Target: phage protein

Target sequence: MSNTGHFAAYEPDGRIVFAVSCPPEYGKQIIRLNTDRPFIQVATPARPADHFVMGQMLKERPQMGAVLQGLWLKGVHEGAAVNIESETYTADGSDIELGFSAPGIYTVTVSLWPYRDQEFTVENSA

Starting minibinder sequence: GVPVKVKGPAQADVIRFAESVYKQLFKLLGVKAVIVKRVGNETEITSPSDDPNTKVVLVVPKDKKAKDVKLQ

Predicted starting complex, target first:
């Protein structure tokens, strides 16, 4: 007899700030000890990386579908934040040519709410 | 003491949050420890228990950009 409730607290844009799976009688209390944001009880565990709240329901965050071809980052929607190391660039919707001044392995992250984040590992050989 | 076990890298703010979570869960459910694990862009805090009446899983964004997550 599993007795597990699933709860998600969220921001006005639906971003989940706190999710908990616990015995249902403790869910509200755990949420309120950690956040004053509104919350919903849901049928499955919520994960901020995968879900958001819309219309009082848990929804899957969509995939943007960006791809890396060589040093070209394609399919990035206008307005997406493209983070490379410590720098963040705002995409204009055009394909993005990545340029690195030194050899190495770089992490490139693409984010645009409510899309799921994407991460690419890019090798720049000497 | 407070048995908070961190698996992998963790920021000081995340560790303090996990300590607060441990204290909450000890008081509410008698849990004896929590495990903090970074999973992608999320932090997962789990009470290690085979007893479903005391099992808790909490998930927050890794960087805690949301202003509604309290530190205690």

All structures and binding effects described here are computed rather than measured, and they may be mistaken.

## Mutant 1: L28->W

With L28->W, in the binder's first helix, predicted affinity falls sharply from that of the starting design. Leucine rests against target Y26 and Q29, whereas tryptophan lies against Q29 and L33 and leaves Y26. Binder F17 gains contact with target N34, but the bulky indole appears to fit this target helix poorly.

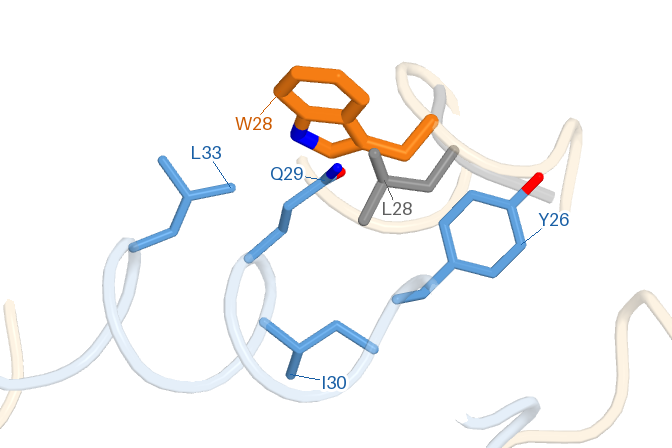
L28->W beside target Y26, Q29, I30 and L33, with the old side chain in gray, the new one in orange and target residues in blue. The close-ups each come from a single predicted structure, whose polar contacts are dashed; the text follows the consensus of the predictions, so the two can differ.

## Mutant 2: L28->D

The L28->D mutant is predicted to bind far more weakly. It cannot be placed reliably on the target, so its contacts are unknown. A short, charged side chain is probably a poor substitute for leucine's nonpolar surface against target Y26 and Q29.

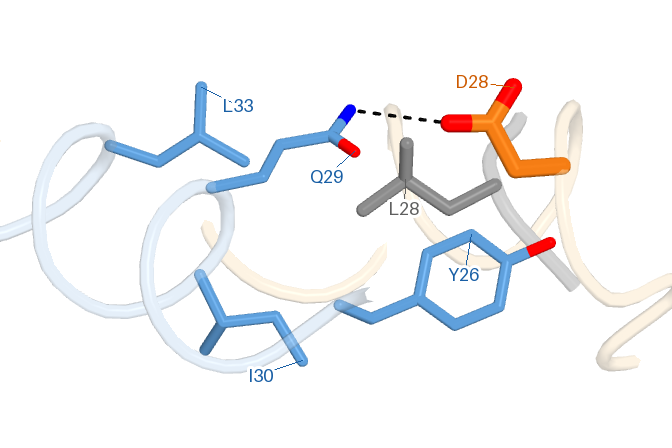
L28->D, shown with target Y26, Q29, I30 and L33.

## Mutant 3: L28->V

L28->V makes the modelled interface deteriorate greatly. Valine still meets target Y26 and Q29, so the contacts alone do not explain the loss. Together, the substitutions suggest that this site depends on leucine's length and shape as well as its hydrophobicity.

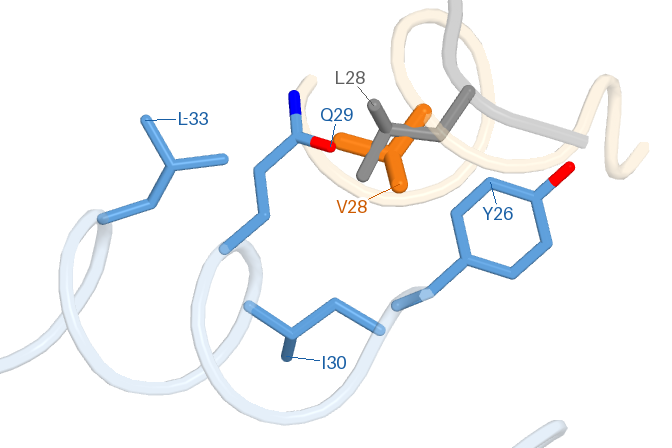
L28->V next to target Y26, Q29, I30 and L33.

## Mutant 4: L58->E

For L58->E, in the binder's fourth strand, predicted affinity falls steeply. Leucine sits against target F18 and V20, while the mutant has no dependable bound arrangement. The likely cost is burying a carboxylate against these hydrophobic strand residues.

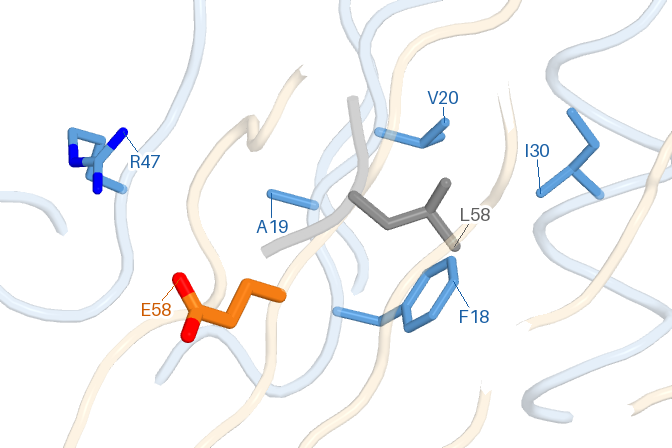
L58->E laid onto the earlier design's pose, with target F18, A19, V20, I30 and R47.

## Mutant 5: V60->R

Further along that strand, V60->R gives a design predicted to bind much more weakly. Valine contacts target F18, but the position of the arginine mutant is too uncertain to interpret. A long, charged side chain may be hard to accommodate at this nonpolar site.

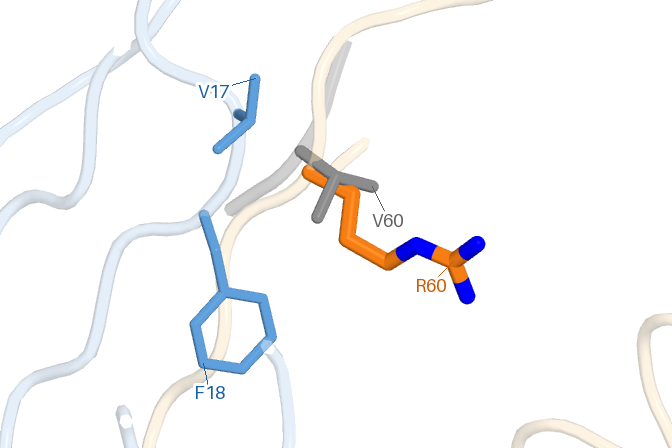
V60->R near target V17 and F18.

## Mutant 6: Q24->H

With Q24->H, in the binder's first helix, the modelled interface deteriorates. Histidine keeps glutamine's contact with target L33 but loses its hydrogen bond to N34. The binder also shifts, bringing its F17 against target N34 and breaking the salt bridge from its K70 to target D36, so several changes may contribute.

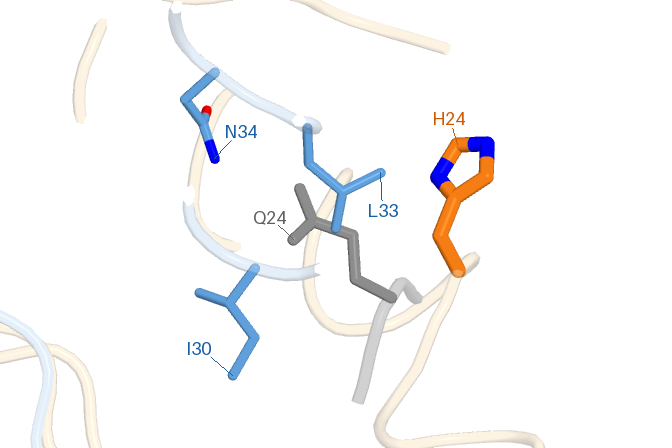
Q24->H with target I30, L33 and N34.

## Mutant 7: K67->N

K67->N leaves predicted affinity essentially unchanged. Neither residue makes a persistent target contact from this binder loop, which is probably why the charge matters little. The starting design remains the running best.

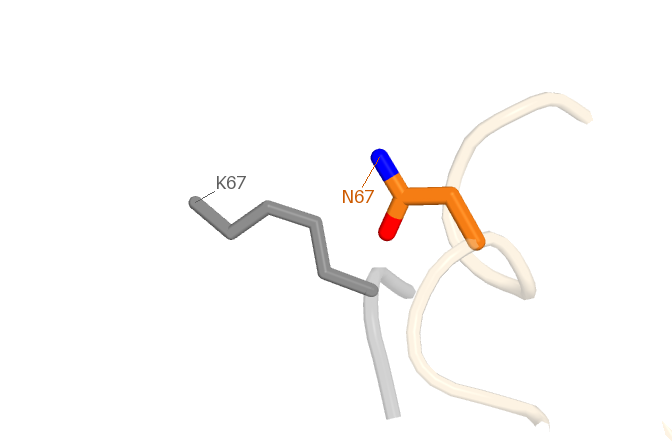
K67->N, with no target residue near enough to draw.

## Mutant 8: E42->D

E42->D, in the binder's third strand, is predicted to bind more tightly and becomes the running best. Aspartate preserves glutamate's salt bridge to target R47, its contact with A49 and its hydrogen bond to the A49 backbone. It also meets target P48, and binder V39 comes against target R47. The shorter acid may let this target loop sit closer while keeping the charge pair.

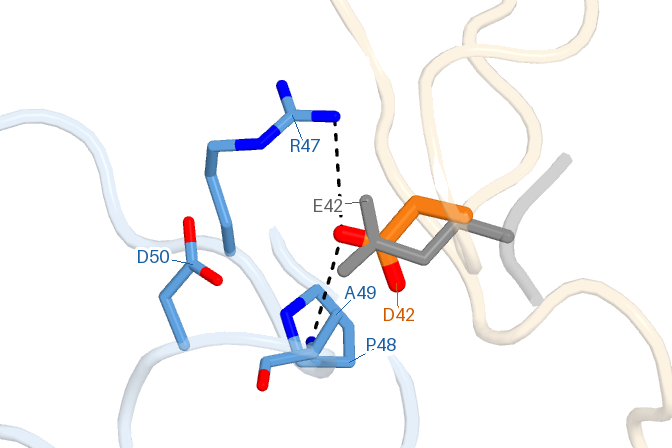
E42->D alongside target R47, P48, A49 and D50.

## Mutant 9: V57->T

Predicted affinity holds steady with V57->T, and the mutation is not kept. Both residues hydrogen-bond from the backbone of the binder's fourth strand to that of target S21. Such pairing uses main-chain atoms, and the similarly shaped threonine appears to support it equally well.

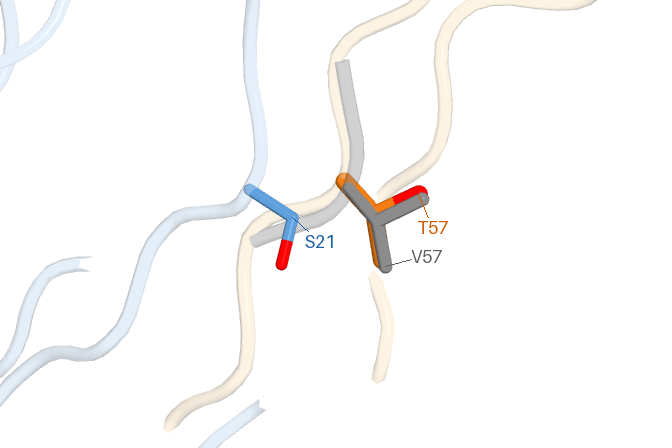
V57->T opposite target S21.

## Mutant 10: E44->L

E44->L, in the binder's third strand, has little effect on predicted binding and is set aside. Leucine gives up glutamate's salt bridge to target R47 and finds no lasting partner. R47 also loses its salt bridge with binder D42 and its contacts with binder V39 and V59. The contacts do not explain why these losses cost so little.

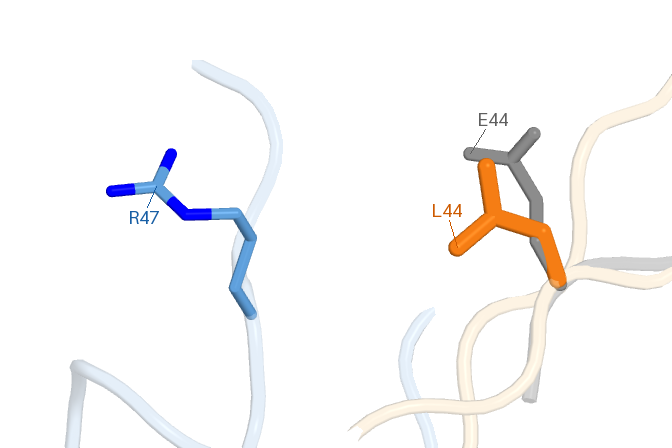
E44->L and target R47.

## Mutant 11: Q24->A

With Q24->A, predicted affinity falls below that of the running best. Alanine still reaches target L33 but cannot make glutamine's hydrogen bond to N34. Histidine loses the same bond, which suggests that the amide's polar contact matters at this helix position.

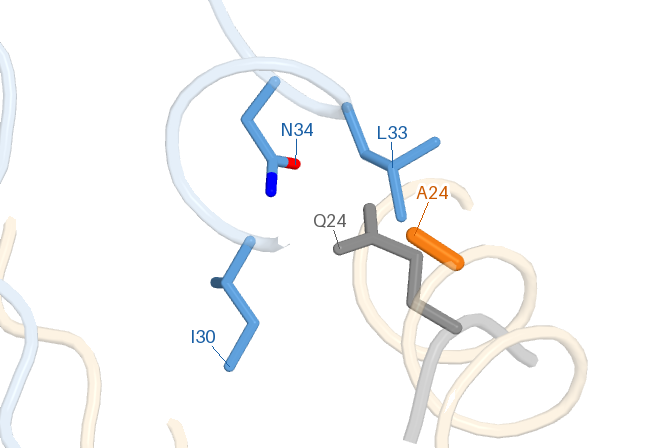
Q24->A near target I30, L33 and N34.

## Mutant 12: L58->F

L58->F improves the modelled interface and joins D42 in the running best. Phenylalanine retains leucine's contacts with target F18 and V20 and extends to I30, plausibly filling the hydrophobic space between the target's strand and helix more completely.

The surroundings adjust too. Binder K64 and Q72 gain hydrogen bonds to the backbones of target V17 and L33, respectively, and binder V69 meets target F18. Binder L25 loses its hold on target I30, and binder V60 loosens against target F18.

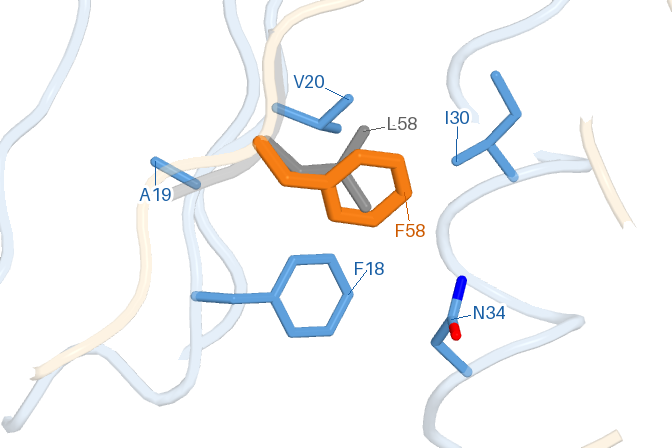
L58->F among target F18, A19, V20, I30 and N34.

## Mutant 13: K70->N

The loop mutant K70->N is predicted to bind about as tightly as the running best, so lysine stays. Asparagine keeps the backbone pairing and contact with target N34, but drops the hydrogen bond to the R32 backbone, the T35 contact and the D36 salt bridge. Binder K64 also loses its bond to target V17. Competition from water may limit the value of these polar links.

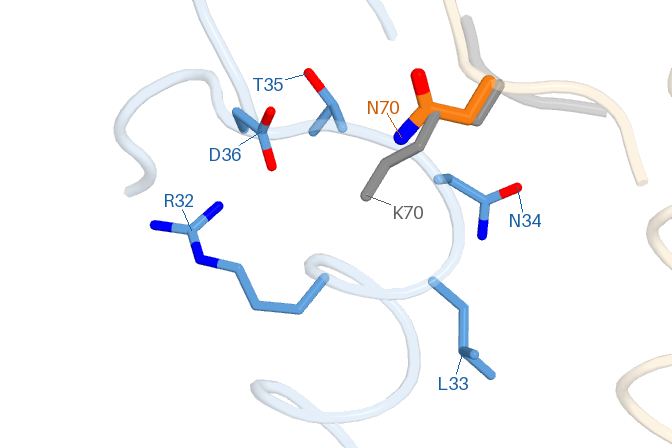
K70->N beside target R32, L33, N34, T35 and D36.

## Mutant 14: D68->E

D68->E, in a binder loop, makes no clear difference to predicted affinity and is not retained. Aspartate grazes target V17, whereas glutamate lies near the similarly negative E11. Binder Q72 loses its hydrogen bond to target L33, but neither this nor the possible repulsion appears costly.

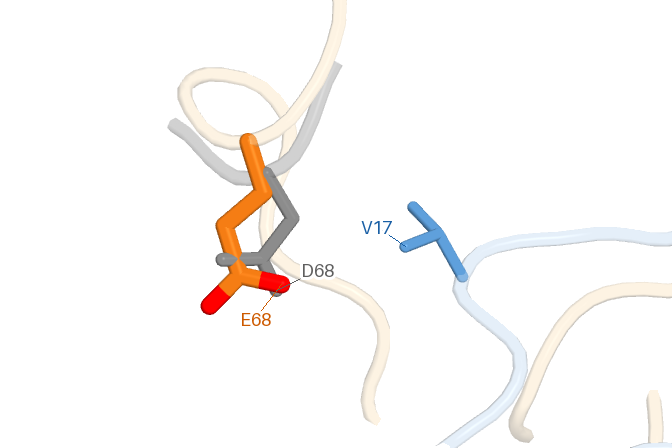
D68->E with target V17.

## Mutant 15: V39->S

With V39->S, in the binder's second strand, the modelled interface is about as good as before, and valine stays. Serine keeps the backbone hydrogen bond to target R47 and adds another through its hydroxyl, which may merely replace a bond to water.

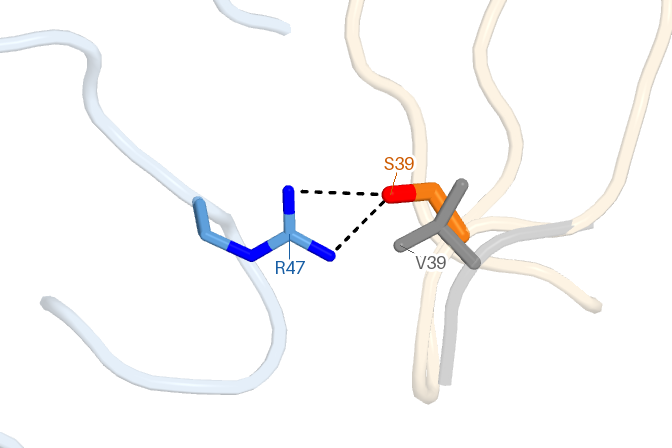
V39->S next to target R47.

## Mutant 16: V39->H

V39->H leaves predicted binding about level and is not carried forward. Histidine makes no sustained target contact, so the backbone bond to target R47 disappears, as does binder V59's contact with that arginine. Position 39 appears to contribute little.

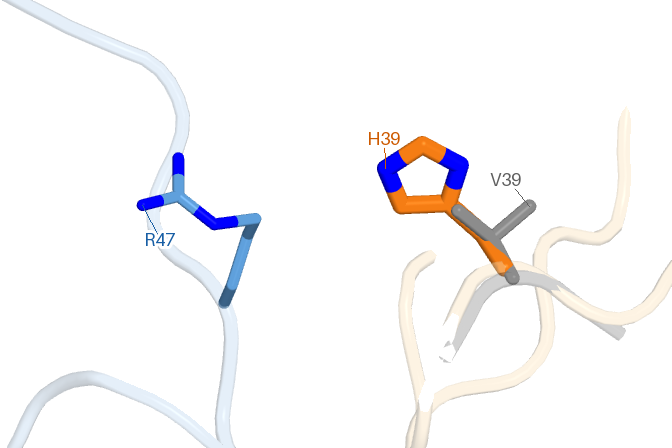
V39->H, shown with target R47.

## Mutant 17: K64->L

With the loop mutation K64->L, predicted affinity rises, and the mutant becomes the running best. Lysine's hydrogen bond to the backbone of target V17 gives way to a glancing contact. Binder K70 now meets target L33, while binder D68 approaches the like-charged target E11. These contacts do not readily explain the gain, although leucine may change how the loop settles.

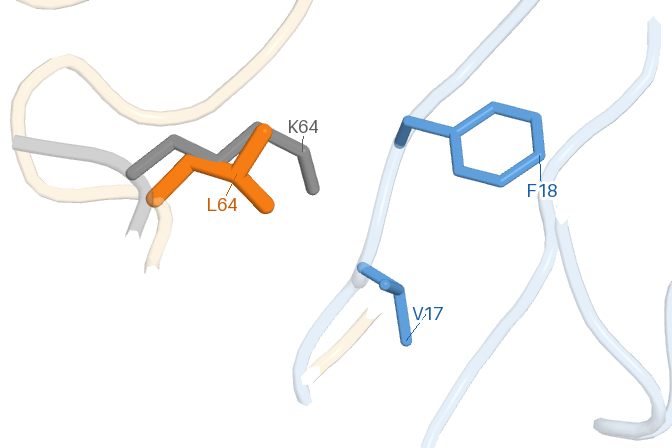
K64->L near target V17 and F18.

## Mutant 18: N53->M

N53->M hardly alters predicted affinity and is not adopted. From this binder loop, asparagine only brushes target N3 and P23, and methionine similarly skims P23, E25 and Y26. Neither seems to bury enough surface to matter.

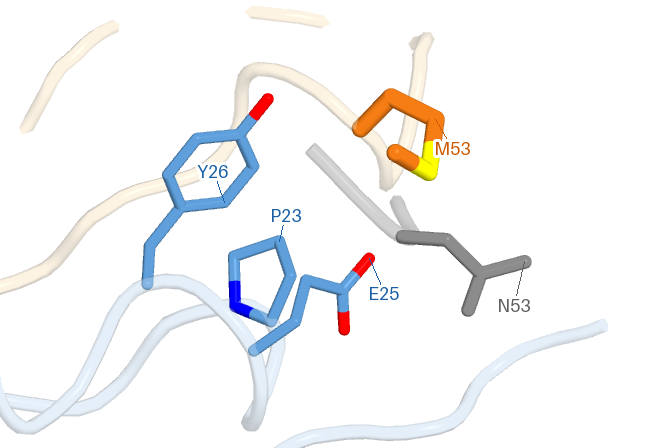
N53->M with target P23, E25 and Y26, the old binder laid onto the new pose.

## Mutant 19: V60->M

The V60->M mutant is predicted to bind much like the running best, which keeps valine. In this background valine only lightly contacts target F18 and P48, while methionine rests more fully against F18. Compared with arginine in the starting design, this suggests that extra length is tolerated when the side chain is nonpolar.

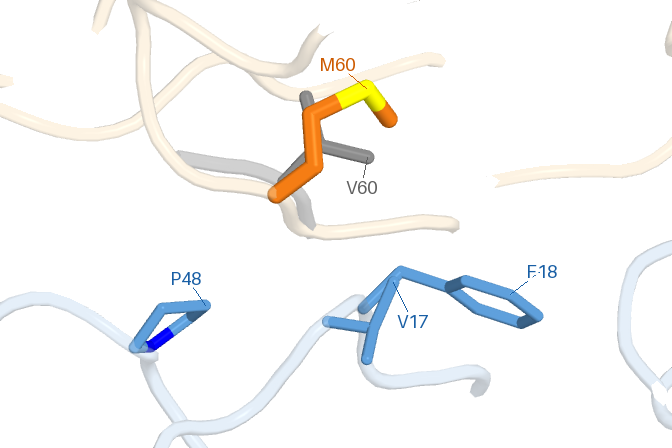
V60->M beside target V17, F18 and P48.

## Overall best design

The best design combines E42->D, L58->F and K64->L. Its interface is modelled with confidence, and it is predicted to bind far more tightly than the starting design.

Final sequence: GVPVKVKGPAQADVIRFAESVYKQLFKLLGVKAVIVKRVGNDTEITSPSDDPNTKVVFVVPKDLKAKDVKLQ

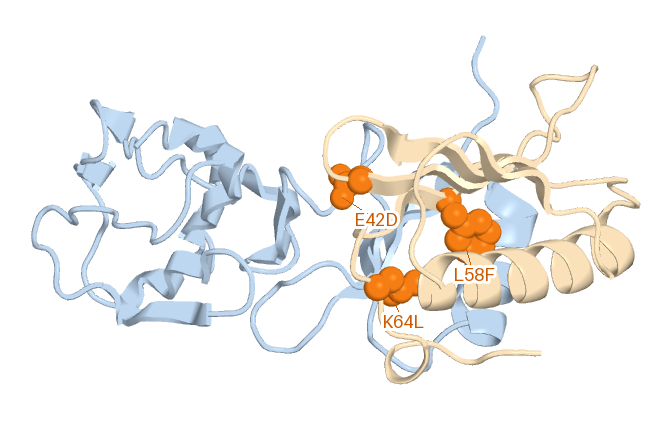
The final complex, with the target in pale blue, the binder in pale orange and side chains that differ from the start as orange spheres.

## What the target wants from a binder

The predictions favor a binder strand whose backbone, at positions 57 and 59, pairs with target S21 and A19. Between them, position 58 prefers a large hydrophobic side chain, with phenylalanine spanning target F18, V20 and I30. On the binder helix, leucine is favored at 28, against target Y26 and I30, and glutamine at 24, hydrogen-bonded to target N34. A short acid at binder position 42 suits the target loop from R47 to A49, and leucine is preferred to lysine at 64 for less certain reasons.

The predictions argue against charge at the nonpolar binder positions 28, 58 and 60, against tryptophan or valine at 28, and against losing the hydrogen bond from 24. Binder positions 39, 44, 53, 57, 67, 68 and 70 tolerate the substitutions tried, so a contact gained or lost there need not change predicted affinity.